# Mutating an antibody Fv against a Vibrio STAS domain-containing protein

Our target is a STAS domain-containing protein from Vibrio.

Target sequence, whose residues carry no prefix: MTIHFILKVWISMLILNEVLDIAHVQECKQQLLPWMSQEAPIVIDGSAVARVDAAGVQLLASLFITAQHNGQQIHFEQLSDVLAEGLALLGMADLMQLKSE

Starting Fv, numbered sequentially along its heavy (H:) and light (L:) chains: VH: QVQLVQSGAEVKKPGASVKVSCKASGYTFTDRFMHWVRQAPGQGLEWMGRIDPEDGETKYAPRLQDRVTMTRDTSTSTVYMELSSLRSEDTAVYYCASFSDPLSYWGQGTTVTVSS VL: DVVMTQSPLSLPVTLGQPASISCKSSQSVPQYNGGYFLNWFQQRPGQSPRRLIYQASRRSPGVPDRFSGSGSGTDFTLKISRVEAEDVGVYYCLQLRETESLFGQGTRLEIK

Backbone model:
């Protein structure tokens, strides 16, 4: 069974919590750290995010920068409107390879 | 909000072909296989085949291999399933679906009726 | 040729009682890192199917914990600890293989 087949079936997916803000950023960081040590692509489901602030966006930016420096692929599969707007307002769209619309 | 939206119902005569579309949104189209599954009235689910949207590679159920063709258009995030030489036993609801882990998705289904 | 056999094909159950459905494969179901590529689906009357279980034992998001999956190799089981009226429908196992994928024949669950 090829690795290509495995990666199409078993999506290693990081599901973000509903709240990604200064009060929750340390908990979110602890959940994210194990993903930085794996070899598979990091696929993120941000569809549940209902609240995000600058601290939350900065945490995600750190994750993307670190993954890219380590040669690890990383991208969003889904984004809530709230998260997409927050990322765009803070100028993170190019870093995270997002398309408007 | 991932969606798989299929084209509308079809009525066909025996010997014709049908082409059903499935438009994916809300996820990266090329990350996952797209499967086609059909269900004749009162019957179980039958796997028809799958396509890898990244490179267009297909695998088909042996019983259908001579009659089924699956294609994709990455610019519209759409897959297509074409079934040729239709027979009355091809009357079914046709679904597109993703069976990836941890999240899977199904289209709403497309009824294809083959009648003389 | 791989064969997927599901039993029973018809399962009348008293409301509130447990139910168990078996799926057996003629060859080992593919796995990676201990995760079998074995799914369970539920189809309620008149609806599209939905996935209940992936990787043999993991519940899909939003699926009640009365549903559980178990098994390895060739033998897999879906259990419902206490059957409710909304559980009426047909249940299917599915294995994913590199060259093909296969559904079981289905198990019709009914309240008796």
């Amino acid at each position: 069974m090829t690795i290509h087949f495995i990666l199409k079936v078993w999506i290693s997916m990081l599901i973000l919590n509903e709240v990604l803000d200064i009060a929750h950023v340390q908990e979110c960081k602890q959940q994210l750290l194990p993903w930085m040590s794996q070899e598979a692509p990091i696929v993120i489901d941000g569809s549940a995010v209902a609240r995000v602030d600058a601290a939350g966006v900065q945490l995600l930016a750190s994750l993307f920068i670190t993954a890219q420096h380590n040669g690890q692929q990383i991208h969003f599969e889904q984004l809530s409107d709230v998260l997409a707007e927050g990322l765009a307002l803070l100028g993170m769209a190019d870093l995270m390879q997002l398309k408007s619309e | 909000q991932v969606q798989l939206v299929q084209s509308g119902a079809e009525v066909k005569k025996p010997g014709a072909s049908v082409k059903v579309s499935c438009k994916a949104s809300g996820y990266t189209f090329t990350d996952r296989f797209m499967h086609w599954v059909r269900q004749a009235p009162g019957q179980g689910l039958e796997w028809m085949g799958r396509i890898d949207p990244e490179d267009g590679e297909t695998k088909y159920a042996p019983r259908l291999q001579d009659r089924v063709t699956m294609t994709r258009d990455t610019s519209t995030s759409t897959v297509y399933m074409e079934l040729s030489s239709l027979r009355s036993e091809d009357t079914a609801v046709y679904y597109c679906a993703s069976f990836s882990d941890p999240l899977s998705y199904w289209g709403q289904g497309t009824t294809v009726t083959v009648s003389s | 040729d791989v064969v997927m056999t599901q039993s029973p094909l018809s399962l009348p159950v008293t409301l509130g009682q447990p139910a168990s459905i078996s799926c057996k494969s003629s060859q080992s179901v593919p796995q990676y890192n201990g995760g079998y590529f074995l799914n369970w689906f539920q189809q309620r009357p008149g609806q599209s199917p939905r996935r209940l279980i992936y990787q043999a034992s993991r519940r899909s998001p939003g699926v009640p914990d009365r549903f559980s999956g178990s098994g390895s190799g060739t033998d897999f089981t879906l259990k419902i600890s206490r059957v409710e009226a909304e559980d009426v429908g047909v249940y299917y196992c599915l294995q994913l293989r590199e060259t093909e994928s296969l559904f079981g024949q289905g198990t019709r669950l009914e309240i008796k």

Every structure and binding outcome here is a computed prediction, not a measurement.

## 1. H:R32D

We begin in CDR-H1 with H:R32D. The arginine lies against target I11 and forms a salt bridge with E77.

The model says this mutation weakens the interface, so the starting design remains the current lead. The mutant has no reliable pose, but aspartate probably turns an attraction to E77 into a repulsion.

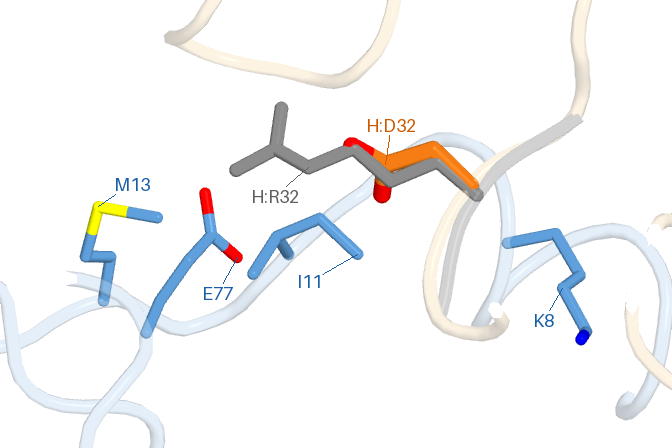
H:R32D is overlaid on the earlier pose, with the old side chain gray, the new one orange, and target K8, I11, M13 and E77 blue. Only one of the repeated predictions is pictured each time, with dashes for its possible hydrogen bonds; the text follows the consensus of the predictions, so the two can differ.

## 2. H:D31E and L:Y32H

Next we pair H:D31E with L:Y32H. The aspartate hydrogen-bonds to target H75, while the tyrosine rests on I6 and W10.

The predicted outcome is a gain in binding, and this mutant becomes the current lead. The histidine keeps the tyrosine's partners, and the glutamate sits near the like charge of E77, hardly an obvious benefit. New packing against E77 by H:V2, H:L103 and H:Y105 may help, although other contacts disappear. We cannot credit either mutation alone.

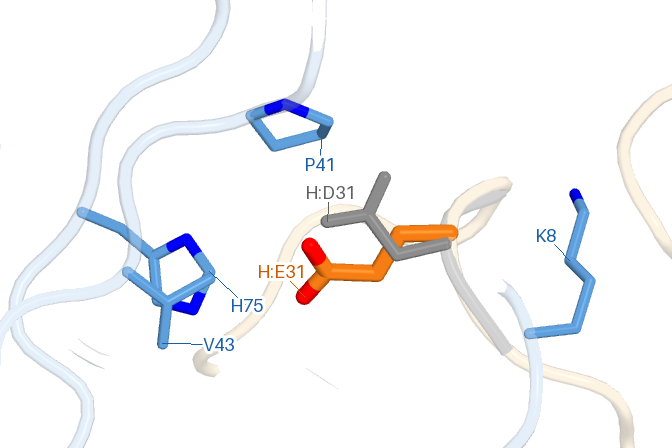
H:D31E appears near target K8, P41, V43 and H75, with the old binder overlaid on the new pose.

## 3. H:E31W and H:D52H

Now take H:E31W with H:D52H. The glutamate is near E77, and the aspartate hydrogen-bonds to target H4 and forms a salt bridge with K8.

Once both are made, the modeled interaction is severely undermined, and we keep the current lead. No dependable pose emerges. Losing the salt bridge is a plausible cause, as is the bulk of tryptophan.

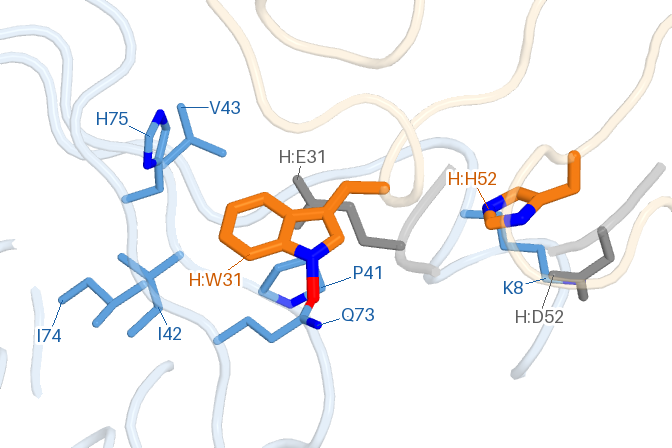
H:E31W and H:D52H are shown with target residues including K8, V43, Q73 and H75.

## 4. L:N33A

L:N33A trims a CDR-L1 asparagine that has no steady target contact in the current lead.

Adding it should make binding little different, so we leave it out. Alanine just grazes W10, while H:D101 gains contact with that tryptophan. The asparagine side chain seems dispensable.

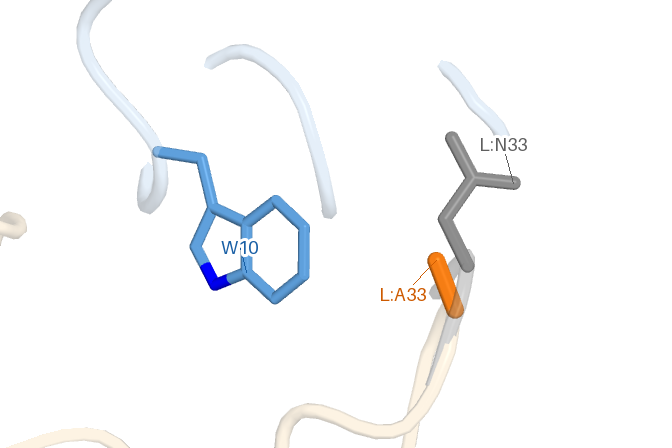
L:N33A is shown beside target W10.

## 5. H:Y105D and L:L96G

H:Y105D and L:L96G alter both CDR3 loops. The tyrosine lies against E77 and hydrogen-bonds to it, and the leucine contacts V9.

The model says the pair greatly weakens the interface, and we discard it. Without a trustworthy pose, we can only suggest that aspartate repels E77, or that glycine leaves a cavity and loosens its loop.

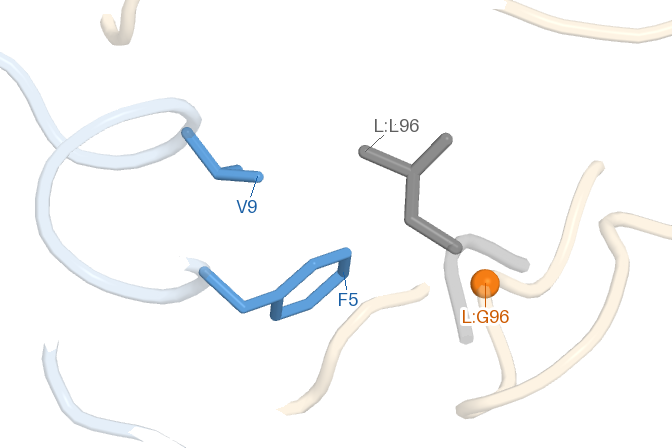
L:L96G is overlaid on the earlier pose near target F5 and V9.

## 6. H:T30D and L:E98Y

What about H:T30D with L:E98Y? The threonine's backbone hydrogen-bonds to K8. The glutamate touches T2 and F5, and hydrogen-bonds to the backbone and side chain of T2.

The computed outcome is no real change in binding, and neither mutation is kept. The bond to K8 survives, as a backbone bond often does. Tyrosine retains F5 but loses T2, while H:D101 picks up W10. The T2 bonds may matter little, or their loss may be offset.

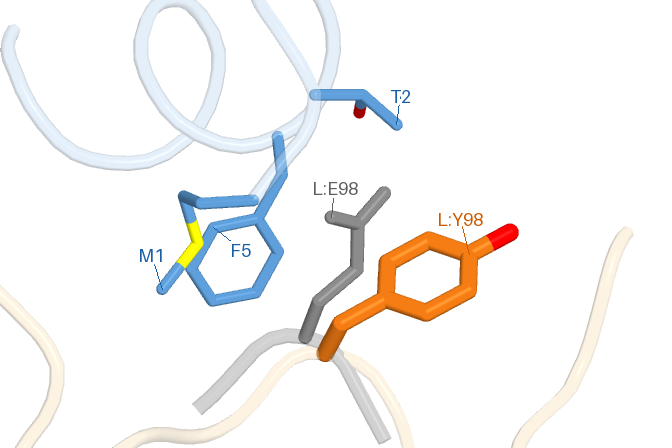
L:E98Y is shown with target M1, T2 and F5.

## 7. H:R32K and L:L96S

H:R32K changes the arginine that meets I11 and E77, and L:L96S changes the leucine beside V9.

Once these are made, the predicted interaction is badly undermined, so the current lead stands. The model cannot place this mutant with confidence. Lysine keeps the charge but may lack arginine's reach and bonding geometry, while serine may be too small and polar for the leucine's site.

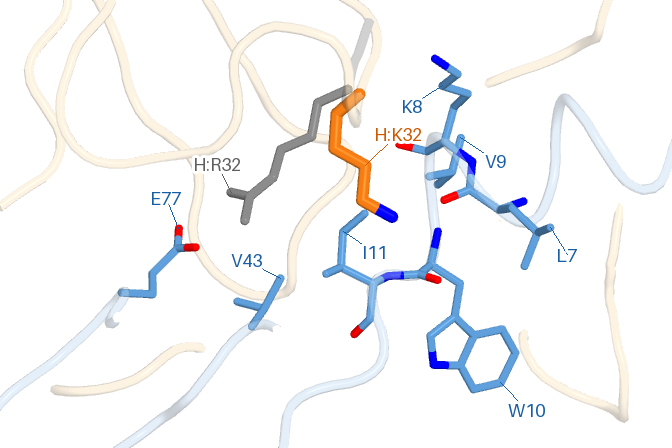
H:R32K is overlaid on the earlier pose among target residues including K8, I11, V43 and E77.

## 8. L:R97A

L:R97A removes a CDR-L3 arginine that only brushes F5.

Adding this mutation should leave binding about the same, and we pass it over. Alanine also brushes F5, while L:L96 loses its packing against V9 and H:D101 gains some against W10. The arginine apparently contributes little to this interface.

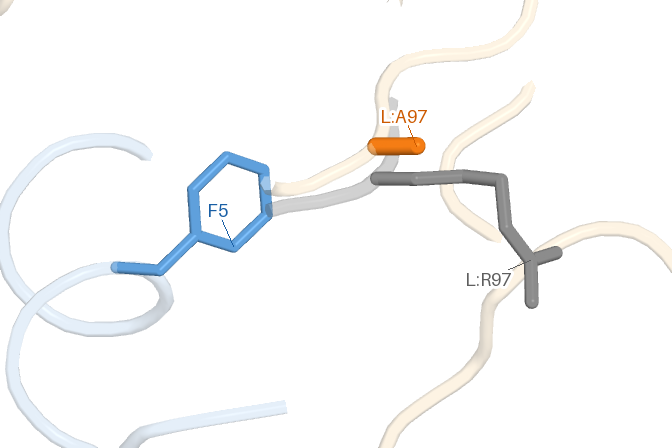
L:R97A is shown beside target F5.

## 9. H:D101V

We turn to CDR-H3 and H:D101V. This aspartate's backbone hydrogen-bonds to the backbones of V9 and I11.

The model says the mutation leaves the interface about as strong, so the current lead is unchanged. Valine keeps those bonds and leans on W10. The swap is probably tolerated because the main chain does the work here.

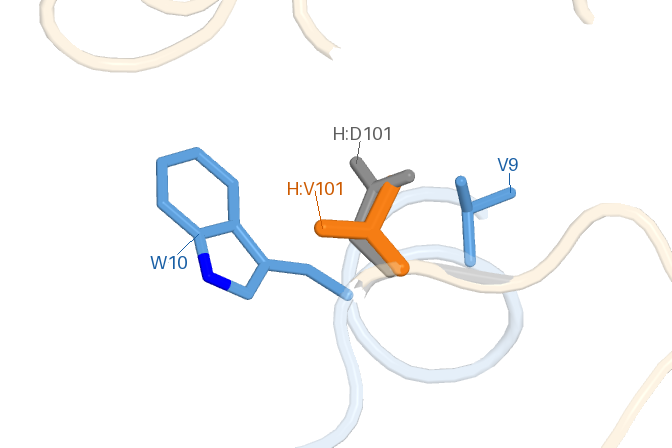
H:D101V is shown with target V9 and W10.

## 10. H:L103Y

Further along that loop, H:L103Y replaces a leucine lying against M13, E77 and Q78.

The predicted outcome is a gain in binding, and we carry this mutant forward as the current lead. Tyrosine keeps those neighbors, reaches D45 and hydrogen-bonds to it. A ring tipped with a hydroxyl seems well suited to a patch that mixes methionine with polar and acidic residues.

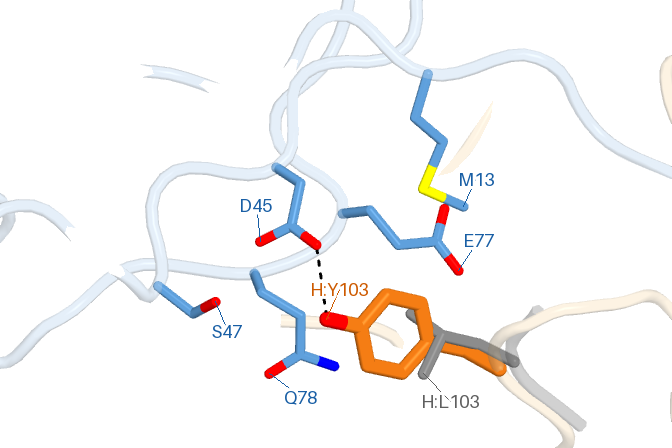
H:L103Y is shown with target M13, D45, S47, E77 and Q78.

## 11. H:D52W and L:P30M

Here we combine H:D52W with L:P30M. The aspartate engages target H4 and K8, and the proline touches M1.

Once both are made, the interaction is expected to suffer greatly, and we keep neither. There is no reliable pose. As in mutant 3, removing an acidic partner of K8 is a likely cause, but again a second mutation clouds the comparison.

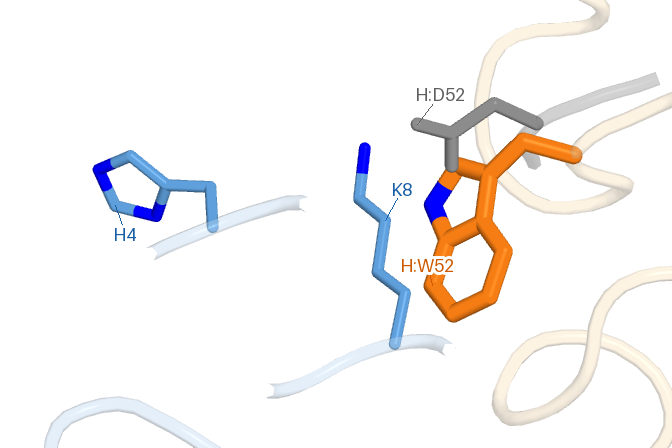
H:D52W is shown with target H4 and K8.

## 12. H:E31D and H:Y103S

H:E31D returns the glutamate near E77 to aspartate. With it, H:Y103S shrinks the tyrosine that spans M13, D45, E77 and Q78.

Adding the pair should make predicted binding far weaker, so the current lead stays. Aspartate regains its hydrogen bond to target H75, but serine reaches only M13, and H:Y27 and H:T28 slip off target H75 and Q73. Losing the tyrosine probably matters, given mutant 10, though the reversion may contribute.

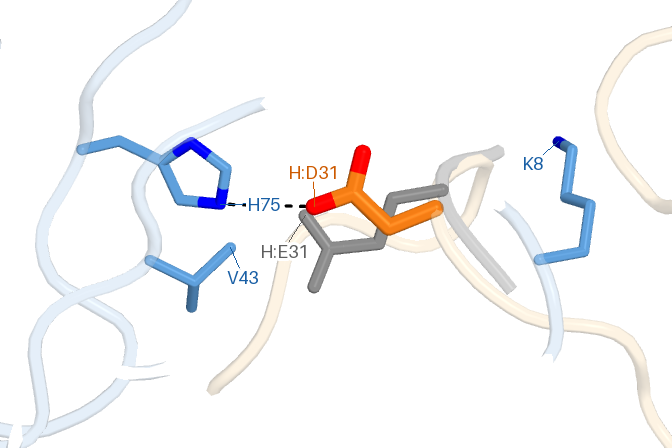
H:E31D appears near target K8, V43 and H75, with the old binder overlaid on the new pose.

## 13. L:E98K

L:E98K reverses the charge of the glutamate that hydrogen-bonds to T2 and touches F5.

The model says this strengthens the interface, making the mutant our current lead. Yet lysine merely rests against T2, without those hydrogen bonds. Together with mutant 6, that suggests the bonds are dispensable, but the contacts do not explain the gain.

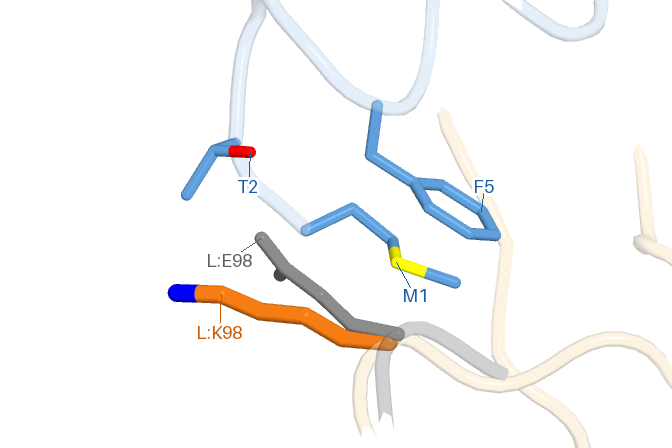
L:E98K is shown with target M1, T2 and F5.

## 14. H:S100L

Back in CDR-H3, consider H:S100L. The serine hydrogen-bonds to the backbone of K8 and sits against V9 and I11.

The computed outcome is a large loss of binding, so serine stays. We have no credible pose, but leucine lacks the hydroxyl and may be too large to fit so near the target's backbone.

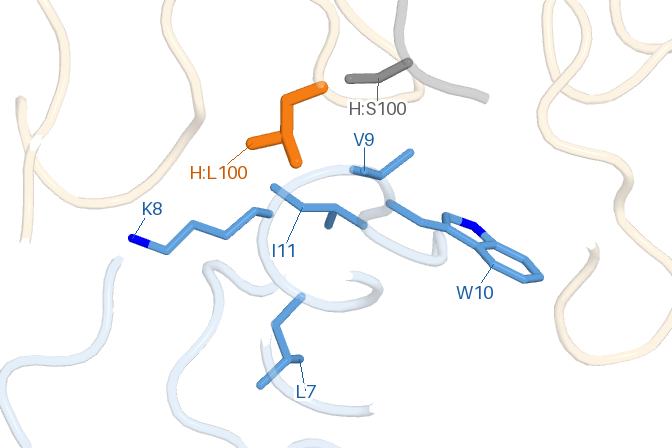
H:S100L is shown along target L7, K8, V9, W10 and I11.

## 15. H:F33L and L:L96W

Now we try H:F33L with L:L96W. The phenylalanine contacts F5, K8 and V9, while the leucine at this stage only skims M1, F5 and V9.

Once these are made, the modeled interaction is sharply undermined, and we set them aside. The pose is uncertain. Leucine may cover the nonpolar patch less well than the ring does, or tryptophan may crowd it.

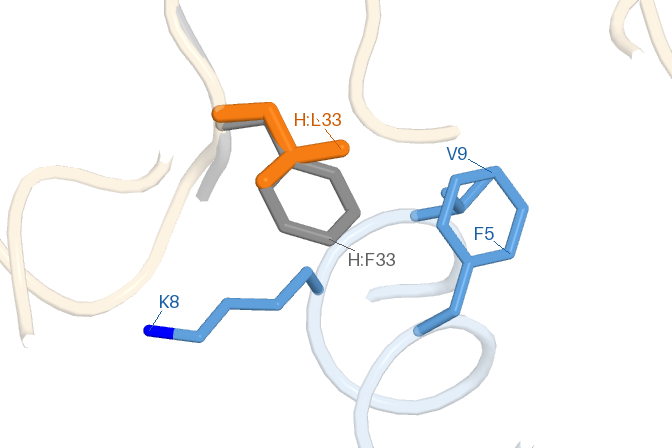
H:F33L is shown with target F5, K8 and V9.

## 16. H:Y105L

H:Y105L replaces a tyrosine that lies against E77 and now hydrogen-bonds to both E77 and Q78.

Adding it is expected to make binding much weaker, so we retain tyrosine. The model settles on no convincing pose. Leucine, like aspartate in mutant 5, lacks both the ring and the hydroxyl, and this site may need either or both.

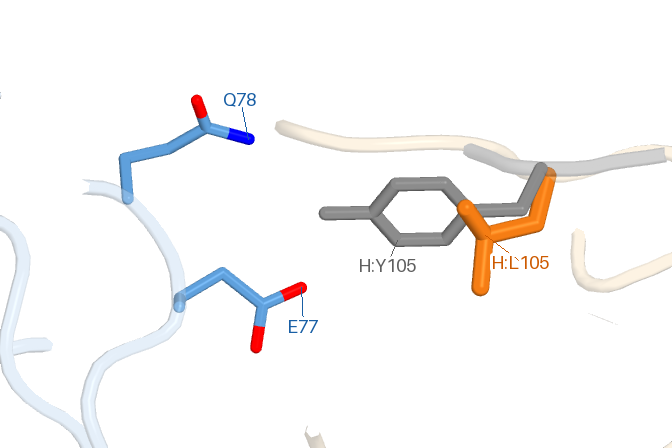
H:Y105L is overlaid on the earlier pose beside target E77 and Q78.

## 17. L:L96P

L:L96P changes only the leucine that lightly touches M1, F5 and V9.

The model says it weakens the interface greatly, and the current lead holds. No secure pose results, and such faint contacts hardly explain the loss. The glycine, serine and tryptophan mutants also fare badly, albeit with companion mutations, so leucine may support the loop's shape or the packing between the antibody chains.

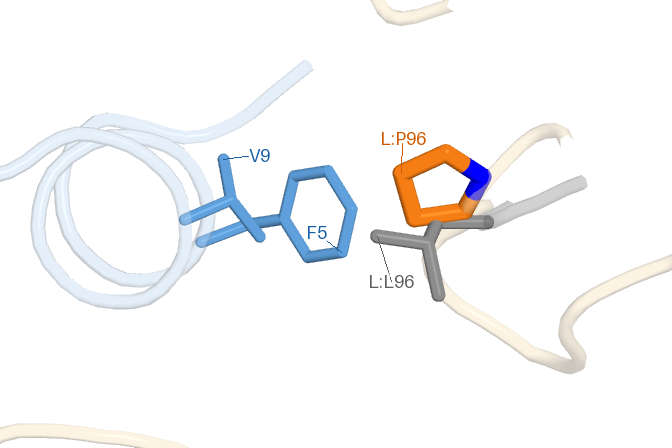
L:L96P is shown with target F5 and V9.

## 18. H:R50Y and L:F37E

Consider H:R50Y with L:F37E. The arginine rests on F5, and the phenylalanine nestles among M1, F5, V9 and W10.

The predicted outcome is a large loss of binding, and neither mutation is adopted. With no dependable pose, we can suspect the cost of burying glutamate among nonpolar residues, although the new tyrosine could also be responsible.

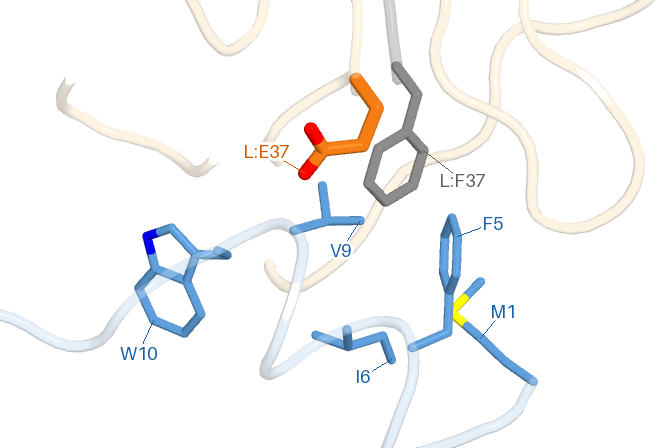
L:F37E is shown with target M1, F5, I6, V9 and W10.

## What the predictions favor

Our best design overall is mutant 13: VH: QVQLVQSGAEVKKPGASVKVSCKASGYTFTERFMHWVRQAPGQGLEWMGRIDPEDGETKYAPRLQDRVTMTRDTSTSTVYMELSSLRSEDTAVYYCASFSDPYSYWGQGTTVTVSS VL: DVVMTQSPLSLPVTLGQPASISCKSSQSVPQHNGGYFLNWFQQRPGQSPRRLIYQASRRSPGVPDRFSGSGSGTDFTLKISRVEAEDVGVYYCLQLRKTESLFGQGTRLEIK

It carries H:D31E, H:L103Y, L:Y32H and L:E98K. Its predicted binding is far better than that of the starting design, with moderate confidence in the modeled interface.

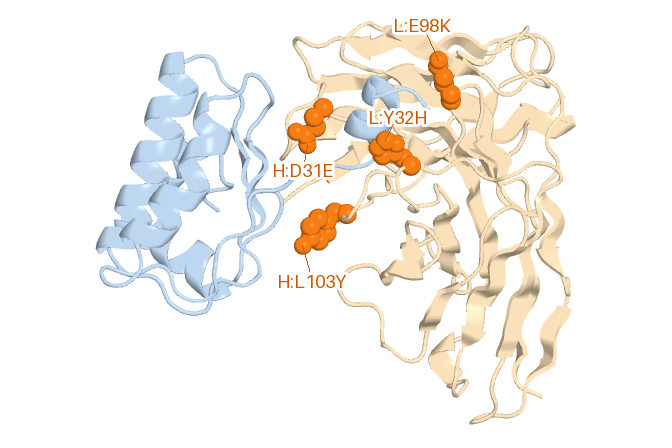
The whole final complex shows the target in pale blue, the binder in pale orange, and side chains that differ from the start as orange spheres.

So what does this target want? Around its nonpolar F5, V9 and W10, the predictions favor keeping the aromatic H:F33 and L:F37, with the acidic H:D52 facing K8, though that evidence comes from paired mutations. They favor a small hydrogen-bonding residue at H:S100 and leucine at L:L96. H:D101 works mainly through its backbone and tolerates valine.

Around D45, E77 and Q78, they favor the positive H:R32 and the hydrogen-bonding rings of H:Y103 and H:Y105. They also prefer L:K98, and H:E31 together with L:H32, for reasons the contacts leave unclear. L:N33 and L:R97 each tolerate alanine.

The changes to avoid, by these predictions, are replacing E77's bonding partners with acids, taking H:D52 away from K8, putting charge into the nonpolar patch, adding bulk at H:S100, and disturbing L:L96.